# Fitting a minibinder to a pectinesterase inhibitor domain

The surface this binder covered was mostly helical, with a hydrophobic patch of methionine, isoleucine and leucine at one end, small side chains in the middle and acidic residues farther along. It belonged to a pectinesterase inhibitor domain-containing protein from Tripterygium wilfordii.

Target sequence: MDSLLPHISGYDSLDVISAVKFQMEAFSKAIEQAIANATNLKDPSTDKMIANILDACVESYTDSQDSLKKAWEAIAAHDIGTLMNSELSAALTGISTCGL

The starting design, a 92-residue minibinder: SAKEILRYFKKIRELQAELASKSPDKRKEIEEELKKEIEKLKKEIEKVKEEAKDIFPDIPFDEILELVDKDPSAGAQAYLNQPAIAAVKAQN

Predicted structure:
Amino acid sequence: MDSLLPHISGYDSLDVISAVKFQMEAFSKAIEQAIANATNLKDPSTDKMIANILDACVESYTDSQDSLKKAWEAIAAHDIGTLMNSELSAALTGISTCGL
Amino acid sequence: SAKEILRYFKKIRELQAELASKSPDKRKEIEEELKKEIEKLKKEIEKVKEEAKDIFPDIPFDEILELVDKDPSAGAQAYLNQPAIAAVKAQN
Repeated sequence: MDSLLPHISGYDSLDVISAVKFQMEAFSKAIEQAIANATNLKDPSTDKMIANILDACVESYTDSQDSLKKAWEAIAAHDIGTLMNSELSAALTGISTCGL
Repeated sequence: SAKEILRYFKKIRELQAELASKSPDKRKEIEEELKKEIEKLKKEIEKVKEEAKDIFPDIPFDEILELVDKDPSAGAQAYLNQPAIAAVKAQN
């Protein structure tokens, strides 16, 4: 995603919000899959160091879920500027942490 | 710990974004804070390397530390990505 809100203007704001909502749904699905992948890699025989990394990754993905929830709340409150953008940026950082 | 490396990664990404936002009056202050966080990241990876040295040498710590010098957030990511990298290799 090169820009979170590239086309916000008077004429384009509904199209931009629809595109953002679509992308947020894709992020939510990717996060759920990443958590499932981390869970599947972790079993009783998994090395303790690897398990500790996986625990940190799940924490990061869970933080991204919380940020996405706050971004949805910002949209519902008609705050599509700074708050929505900062929460989406935080979610993207958490998603990109571990490559799962 | 991996949680500390995660925290430093996220802070470094935040500071890098602040530099990219073209806030020139605060540039020096942000660069000093960024340097401090990079040193914390490097020290924590070195600590984890020492803890792992005789137990599980499959993590390429020297390559990760080299990457931290060139691109600190990519270096942190390389450590945190190790389980994913290993899983992909096992499938091939």

Every structure and binding outcome described here is a computational prediction, and none comes from an experiment.

The binder initially met the target mainly through helices 1 and 4. On helix 1, Leu6 lay over the small residues, while Lys3 and Lys10 formed salt bridges with the target's Glu59 and Asp63. Helix 4 reached both the hydrophobic patch around target Ile53 and the stretch from Ser96 to Leu100. Each variant was made from the best design so far, called the template.

## 1. Ala2Ser/Phe9Val

Ala2Ser/Phe9Val was predicted to impair binding severely. In the template, these helix 1 residues rested against the target, Ala2 on Ile53 and Phe9 on Thr93 and Thr97. The variant could not be placed reliably. A hydroxyl beside a hydrophobic residue may have been costly, as may valine's shorter reach, but the two effects could not be separated.

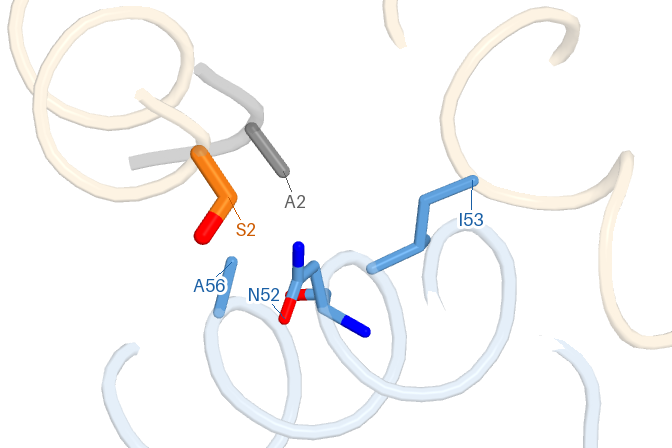
Ala2Ser overlaid on the template's pose, with the old side chain gray, the new one orange and target Asn52, Ile53 and Ala56 blue. Only one of the repeated predictions is pictured each time, with dashes for its possible hydrogen bonds; the text follows the consensus of the predictions, so the two can differ.

## 2. Asn81His

The predicted effect of Asn81His was strongly negative. Asn81, on helix 4, had touched target Cys98 and hydrogen-bonded to the backbone of Gly99. With histidine, no dependable complex emerged. In this starting arrangement, the bulkier ring may have been unable to stand in for the amide.

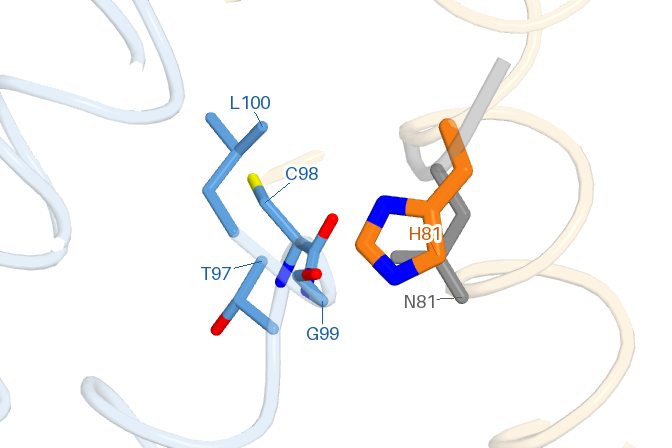
Asn81His overlaid on the template's pose, near target Thr97, Cys98, Gly99 and Leu100.

## 3. Lys3Ala

Lys3Ala was expected to reduce affinity sharply. The helix 1 lysine had lain against target Ala56 and paired its charge with Glu59. Alanine has neither that reach nor that charge, which might explain why the variant's position on the target became uncertain.

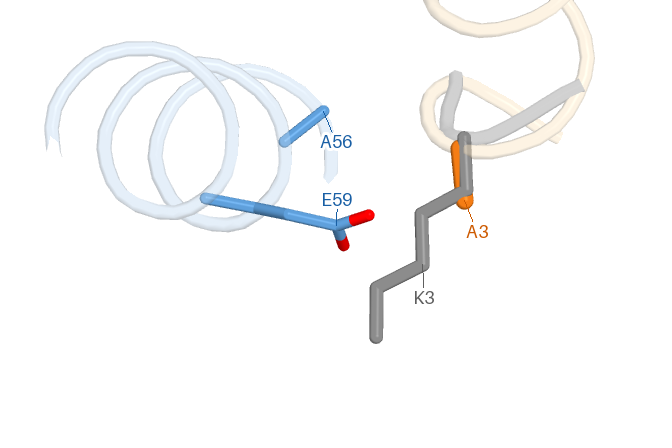
Lys3Ala on the template's pose, with target Ala56 and Glu59.

## 4. Leu6Thr

Leu6Thr, one turn along helix 1, was predicted to be highly deleterious. Leucine had nestled among target Ala56, Glu59, Ser60 and Thr97, whereas the variant gave no trustworthy binding mode. Threonine is shorter, more polar and less suited to helices, so it probably covered this surface poorly.

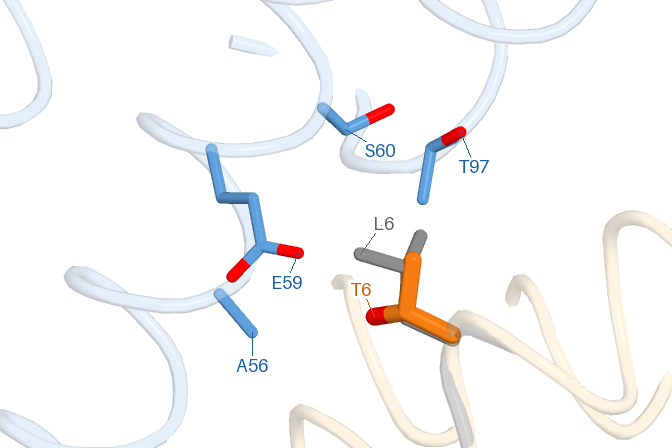
Leu6Thr on the template's pose, among target Ala56, Glu59, Ser60 and Thr97.

## 5. Tyr79His/Ala84Gly

For Tyr79His/Ala84Gly, the predicted effect was large and negative. On helix 4, Tyr79 had contacted target Ile53 and Ala84 had contacted Leu100; their replacements could not be located with confidence. Both changes reduced nonpolar surface, and glycine can loosen a helix, so either could have contributed.

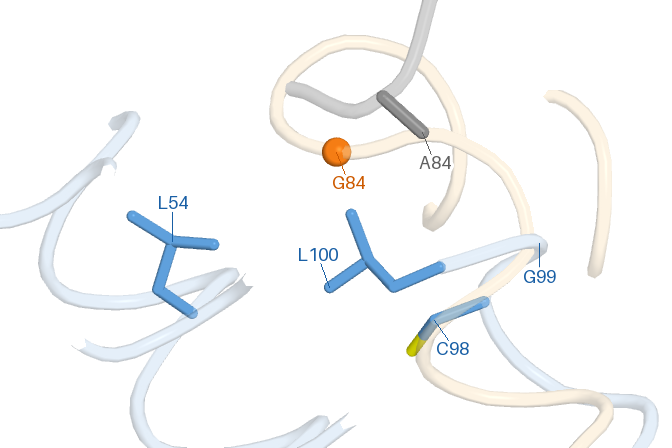
Ala84Gly on the template's pose, beside target Leu54, Cys98, Gly99 and Leu100.

## 6. Ile64Val/Tyr79Leu

Ile64Val/Tyr79Leu was predicted to impair binding greatly. Ile64, on helix 3, had no persistent target contact, while Tyr79 had leaned on target Ile53. The variant's placement was unreliable. A second loss involving Tyr79 suggested that its large ring mattered, but neither variant changed it alone, and valine might have disturbed the binder's own packing.

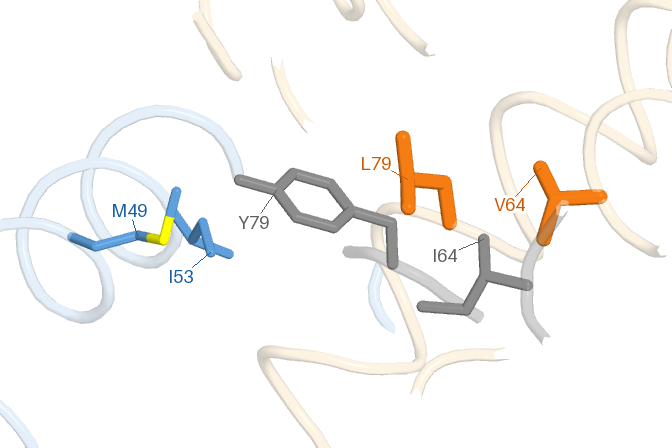
Tyr79Leu and Ile64Val, shown with target Met49 and Ile53.

## 7. Lys3Trp

A steep drop in affinity was expected from Lys3Trp. Tryptophan offered ample surface for target Ala56 but no charge for Glu59, and no convincing complex resulted. With both small and large uncharged replacements faring badly, this helix 1 position appeared to prefer a flexible, positive side chain. The starting design remained the template.

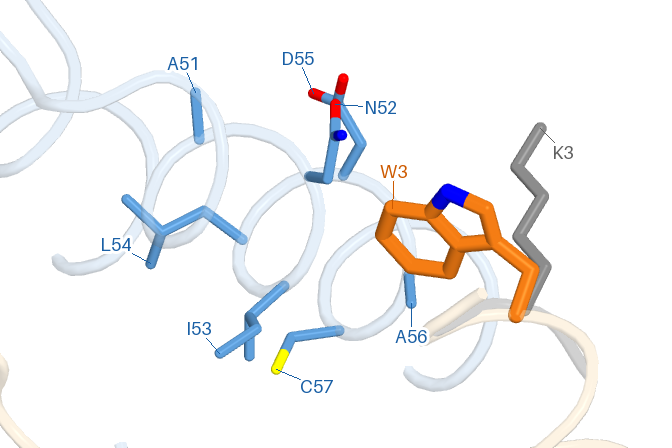
Lys3Trp on the template's pose, along target residues Ala51 to Cys57.

## 8. Lys22Gly/Pro83Leu

Lys22Gly/Pro83Leu was predicted to improve binding, and it became the template. Loop position 22 had no lasting target contact before or after. On helix 4, Pro83 had touched target Ile50, Ile53 and Leu54, while Leu83 touched only Ile53.

The binder also shifted. The backbones of its Ala2 and Lys3 gained hydrogen bonds to target Asn52, and Ala2 settled against that residue. In exchange, Lys3 lost its salt bridge to target Glu59, Phe9 left Thr97, and Gln77 lost its bond to the Ser96 backbone. Proline disrupts helical hydrogen bonding, so replacing it may have let helix 4 sit differently, although a contribution from Gly22 could not be excluded.

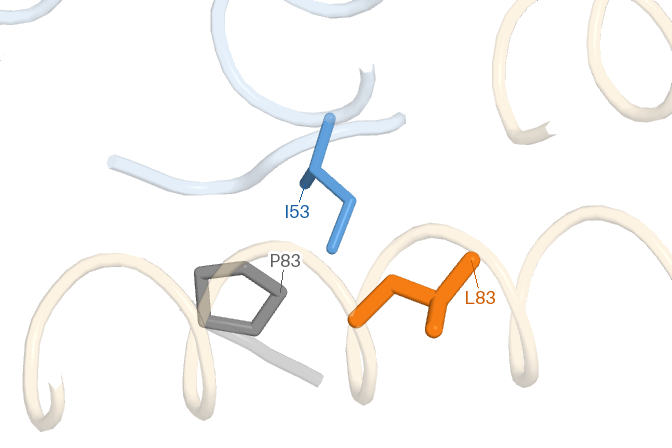
Pro83Leu beside target Ile53, with the old binder laid onto the new pose.

## 9. Gln77Lys/Val88Leu

Gln77Lys/Val88Leu, both on helix 4, was predicted to be deleterious. Gln77 had hydrogen-bonded to target Thr97; lysine bonded to Ser96 instead while touching both. Val88 had rested on target Leu100, but leucine only grazed Leu41. Binder Asn81 gained bonds to the target backbone at Ser96 and Thr97, and binder Phe56 lost contact with Ile50. The lost hydrophobic packing may have outweighed the polar gains.

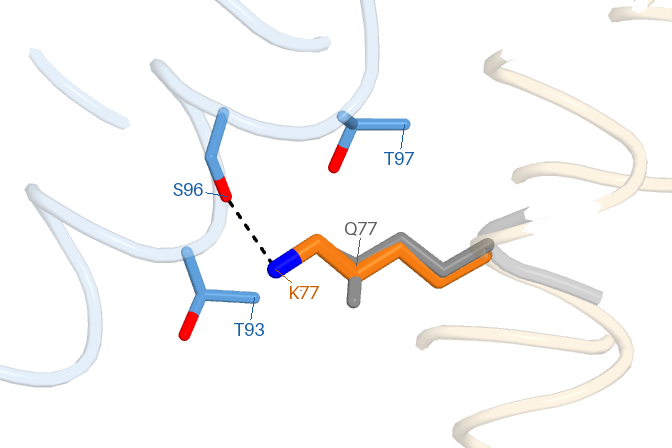
Gln77Lys with target Thr93, Ser96 and Thr97.

## 10. Phe56Lys/Ala87Leu

Phe56Lys/Ala87Leu was expected to reduce affinity drastically. Both original residues had covered the target's hydrophobic patch: Phe56, in a loop, met Met49, Ile50 and Ile53, and Ala87, on helix 4, met Ile50, Ile53 and Leu54. The variant had no well-defined placement. Lysine would bring charge to a greasy surface and leucine could crowd a close fit, so either might have been responsible.

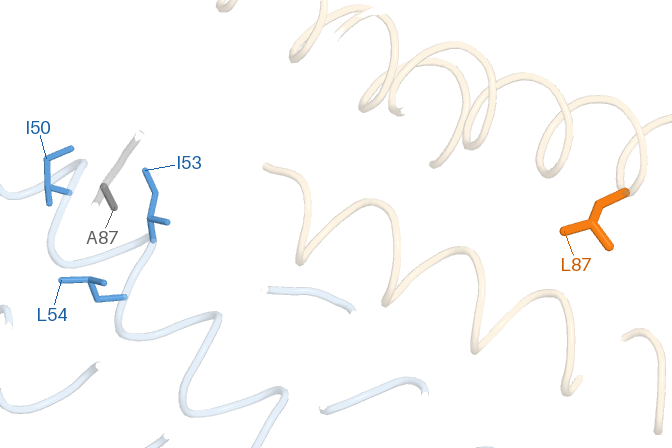
Ala87Leu on the template's pose, with target Ile50, Ile53 and Leu54.

## 11. Lys3Arg

Lys3Arg was predicted to be neutral and was not carried forward. Arginine kept the backbone hydrogen bond to target Asn52 and the contact with Ala56, gave up Asp55 and formed a salt bridge with Glu59. Another long, positive side chain thus seemed acceptable on this part of helix 1, though the salt bridge brought no net gain.

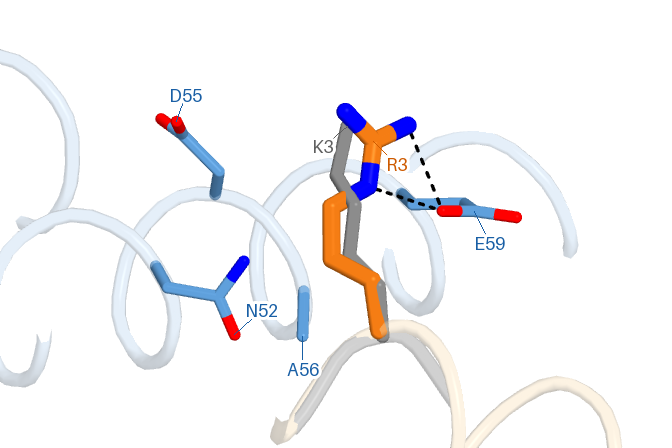
Lys3Arg with target Asn52, Asp55, Ala56 and Glu59.

## 12. Leu80Gln

The single change Leu80Gln had a strongly negative predicted effect. Leu80 had pressed against target Thr97 from helix 4, and without it the complex could not be modelled confidently. Glutamine is similar in size, which pointed to polarity as the problem: an amide is costly to bury without hydrogen-bond partners.

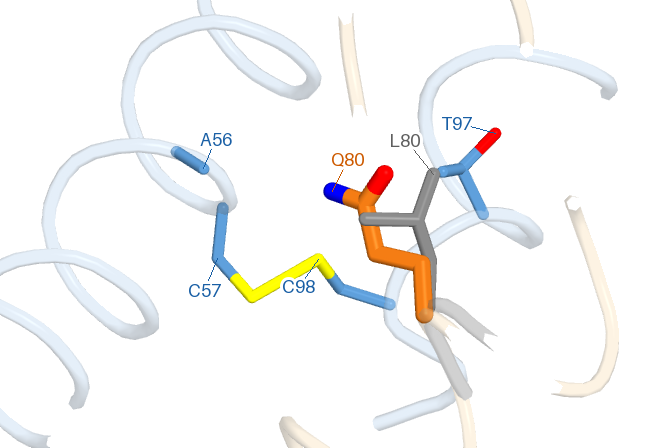
Leu80Gln with target Ala56, Cys57, Thr97 and Cys98.

## 13. Leu6Pro/Arg13His

Leu6Pro/Arg13His was predicted to be severely deleterious. Pro6 still touched target Ala56 and Glu59 but lost Ser60, and His13 did not keep arginine's contact with Thr93. The backbone bonds from binder Ala2 and Lys3 to target Asn52 also vanished, and new packing by Lys3 and Leu80 did not compensate. Proline plausibly distorted the start of helix 1, though His13 may have shared the blame.

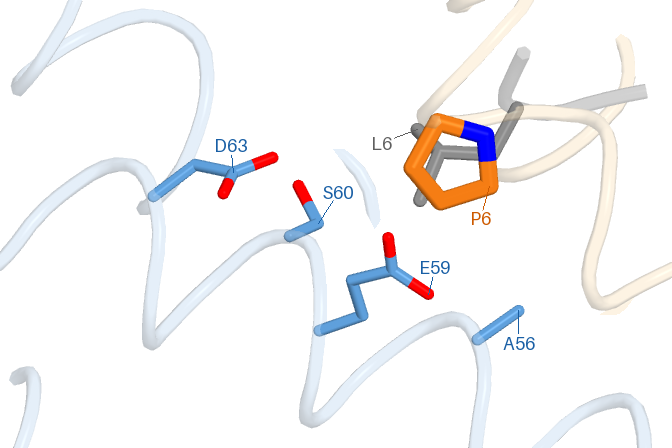
Leu6Pro with target Ala56, Glu59, Ser60 and Asp63.

## 14. Ser1Thr/Leu6Lys

Binding was predicted to be greatly impaired by Ser1Thr/Leu6Lys. Ser1, at the binder's tip, had only brushed target Asn52, while Leu6 had covered Ala56, Glu59 and Ser60. No reliable arrangement was found, despite the acidic residues near the new lysine. Together with the earlier replacements, this suggested that position 6 needed nonpolar packing, although Thr1 was not tested separately.

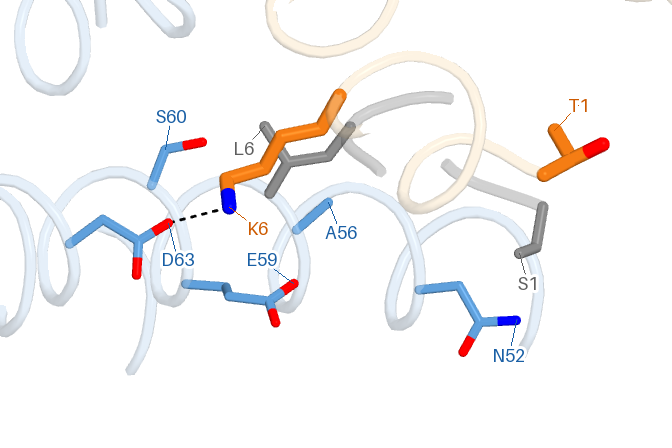
Leu6Lys and Ser1Thr with target Asn52, Ala56, Glu59, Ser60 and Asp63.

## 15. Gln91Asn

Gln91Asn was expected to reduce affinity by a wide margin. Near the end of helix 4, Gln91 had hydrogen-bonded to target Thr46 and the Leu41 backbone while lying against Leu41, Thr46 and Ile50. Asparagine retained only the interactions with Leu41. Being one methylene shorter, it apparently could not span the site.

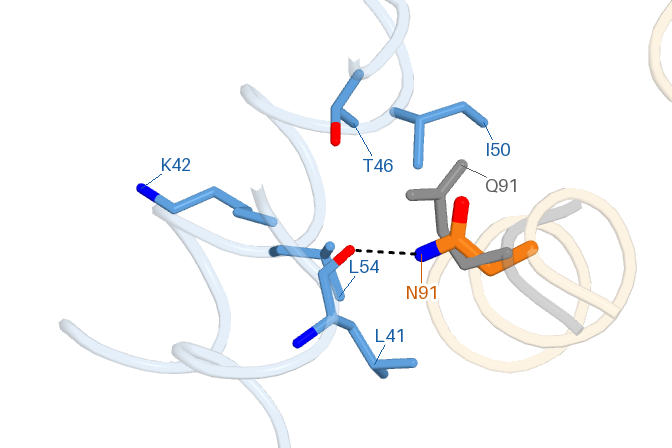
Gln91Asn with target Leu41, Lys42, Thr46, Ile50 and Leu54.

## 16. Asn81Gln/Val88Ala

The predicted effect of Asn81Gln/Val88Ala was negligible, so the template stayed. Asn81 had bonded to the backbone of target Cys98. Glutamine bonded to the Ser96 backbone instead, touched Thr97 and made a main-chain hydrogen bond with it. Farther along helix 4, Ala88 only skimmed target Leu41 and Leu100, where valine had sat against Leu100. A gain may have offset a loss, or neither change mattered much.

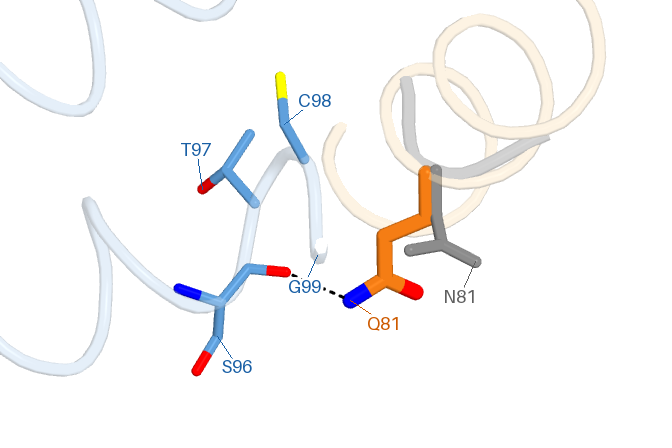
Asn81Gln with target Ser96, Thr97, Cys98 and Gly99.

## 17. Asn81His

On the current template, Asn81His was predicted to be beneficial, and it was kept. In place of asparagine's bond to the backbone of target Cys98, histidine lay against Cys98 and formed a backbone-to-backbone bond with Thr97. Nearby on helix 4, Gln77 gained a hydrogen bond to the backbone of target Thr93.

The same change had been predicted to be highly deleterious in variant 2. The two backgrounds differed only by Lys22Gly/Pro83Leu, so the shift that came with that pair probably gave the ring a place to sit.

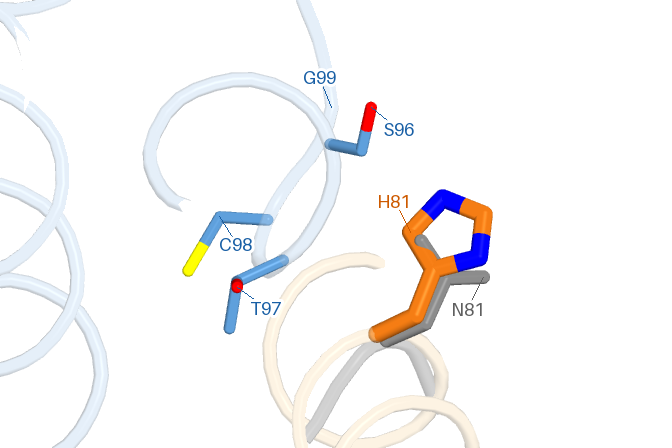
Asn81His with target Ser96, Thr97, Cys98 and Gly99.

## 18. Phe56Met/Asn92Glu

Phe56Met/Asn92Glu was expected to leave affinity about the same and was not adopted. The loop's Phe56 had spanned target Met49, Ile50 and Ile53, whereas methionine met only Ile53. At the binder's end, Glu92 lost asparagine's faint contact with target Leu41. The contacts alone did not explain the tolerance, though methionine did keep position 56 hydrophobic.

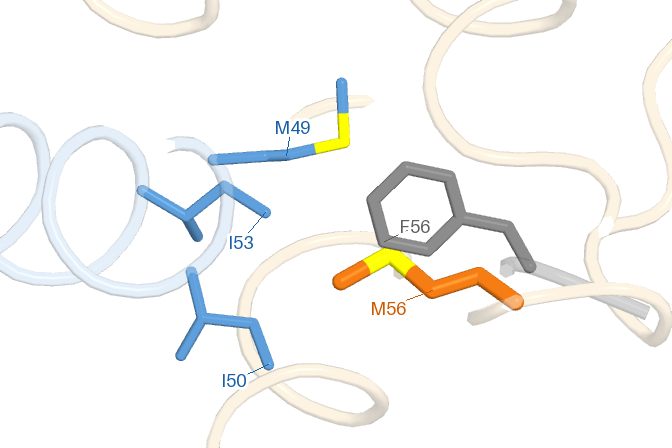
Phe56Met with target Met49, Ile50 and Ile53.

## What this target wants from a binder

The best design was variant 17, which carried Lys22Gly/Asn81His/Pro83Leu and was predicted to bind far better than the start.

Final sequence: SAKEILRYFKKIRELQAELASGSPDKRKEIEEELKKEIEKLKKEIEKVKEEAKDIFPDIPFDEILELVDKDPSAGAQAYLHQLAIAAVKAQN

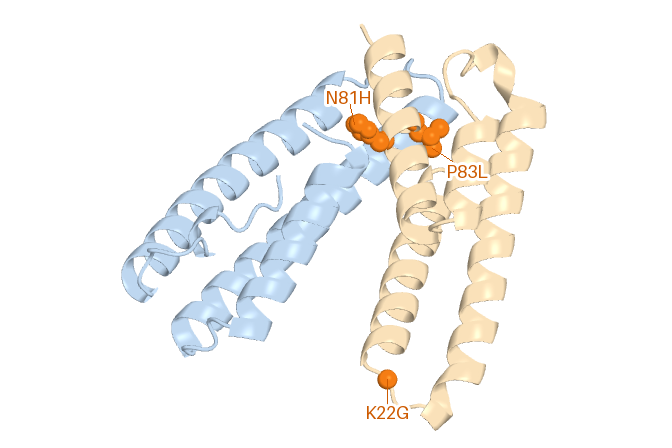
The final complex, with the target pale blue, the binder pale orange and side chains that differ from the start as orange spheres.

In this confidently modelled interface, helices 1 and 4 carried most of the contact. On helix 1, the predictions favored leucine at position 6, over target Ala56, Glu59 and Ser60, and lysine or arginine at position 3. The backbone at positions 2 and 3 bonded to target Asn52, and Lys10, which was never varied, paired with Glu59 and Asp63.

On helix 4, they favored a nonpolar Leu80 against target Thr97 and a glutamine at position 91, long enough to reach both Leu41 and Thr46. Histidine at position 81 suited target Cys98, but only once Gly22 and Leu83 were present. The patch around target Ile50 and Ile53 was best served by nonpolar partners: Leu83, a small Ala87, and phenylalanine or methionine at position 56.

The predictions argued against polar replacements for Leu6 or Leu80, removing the charge at position 3 and shortening Gln91. Less certainly, because the changes came in pairs, they also disfavored proline within helix 1, replacing Phe9 or Tyr79, and adding charge or bulk over the hydrophobic patch.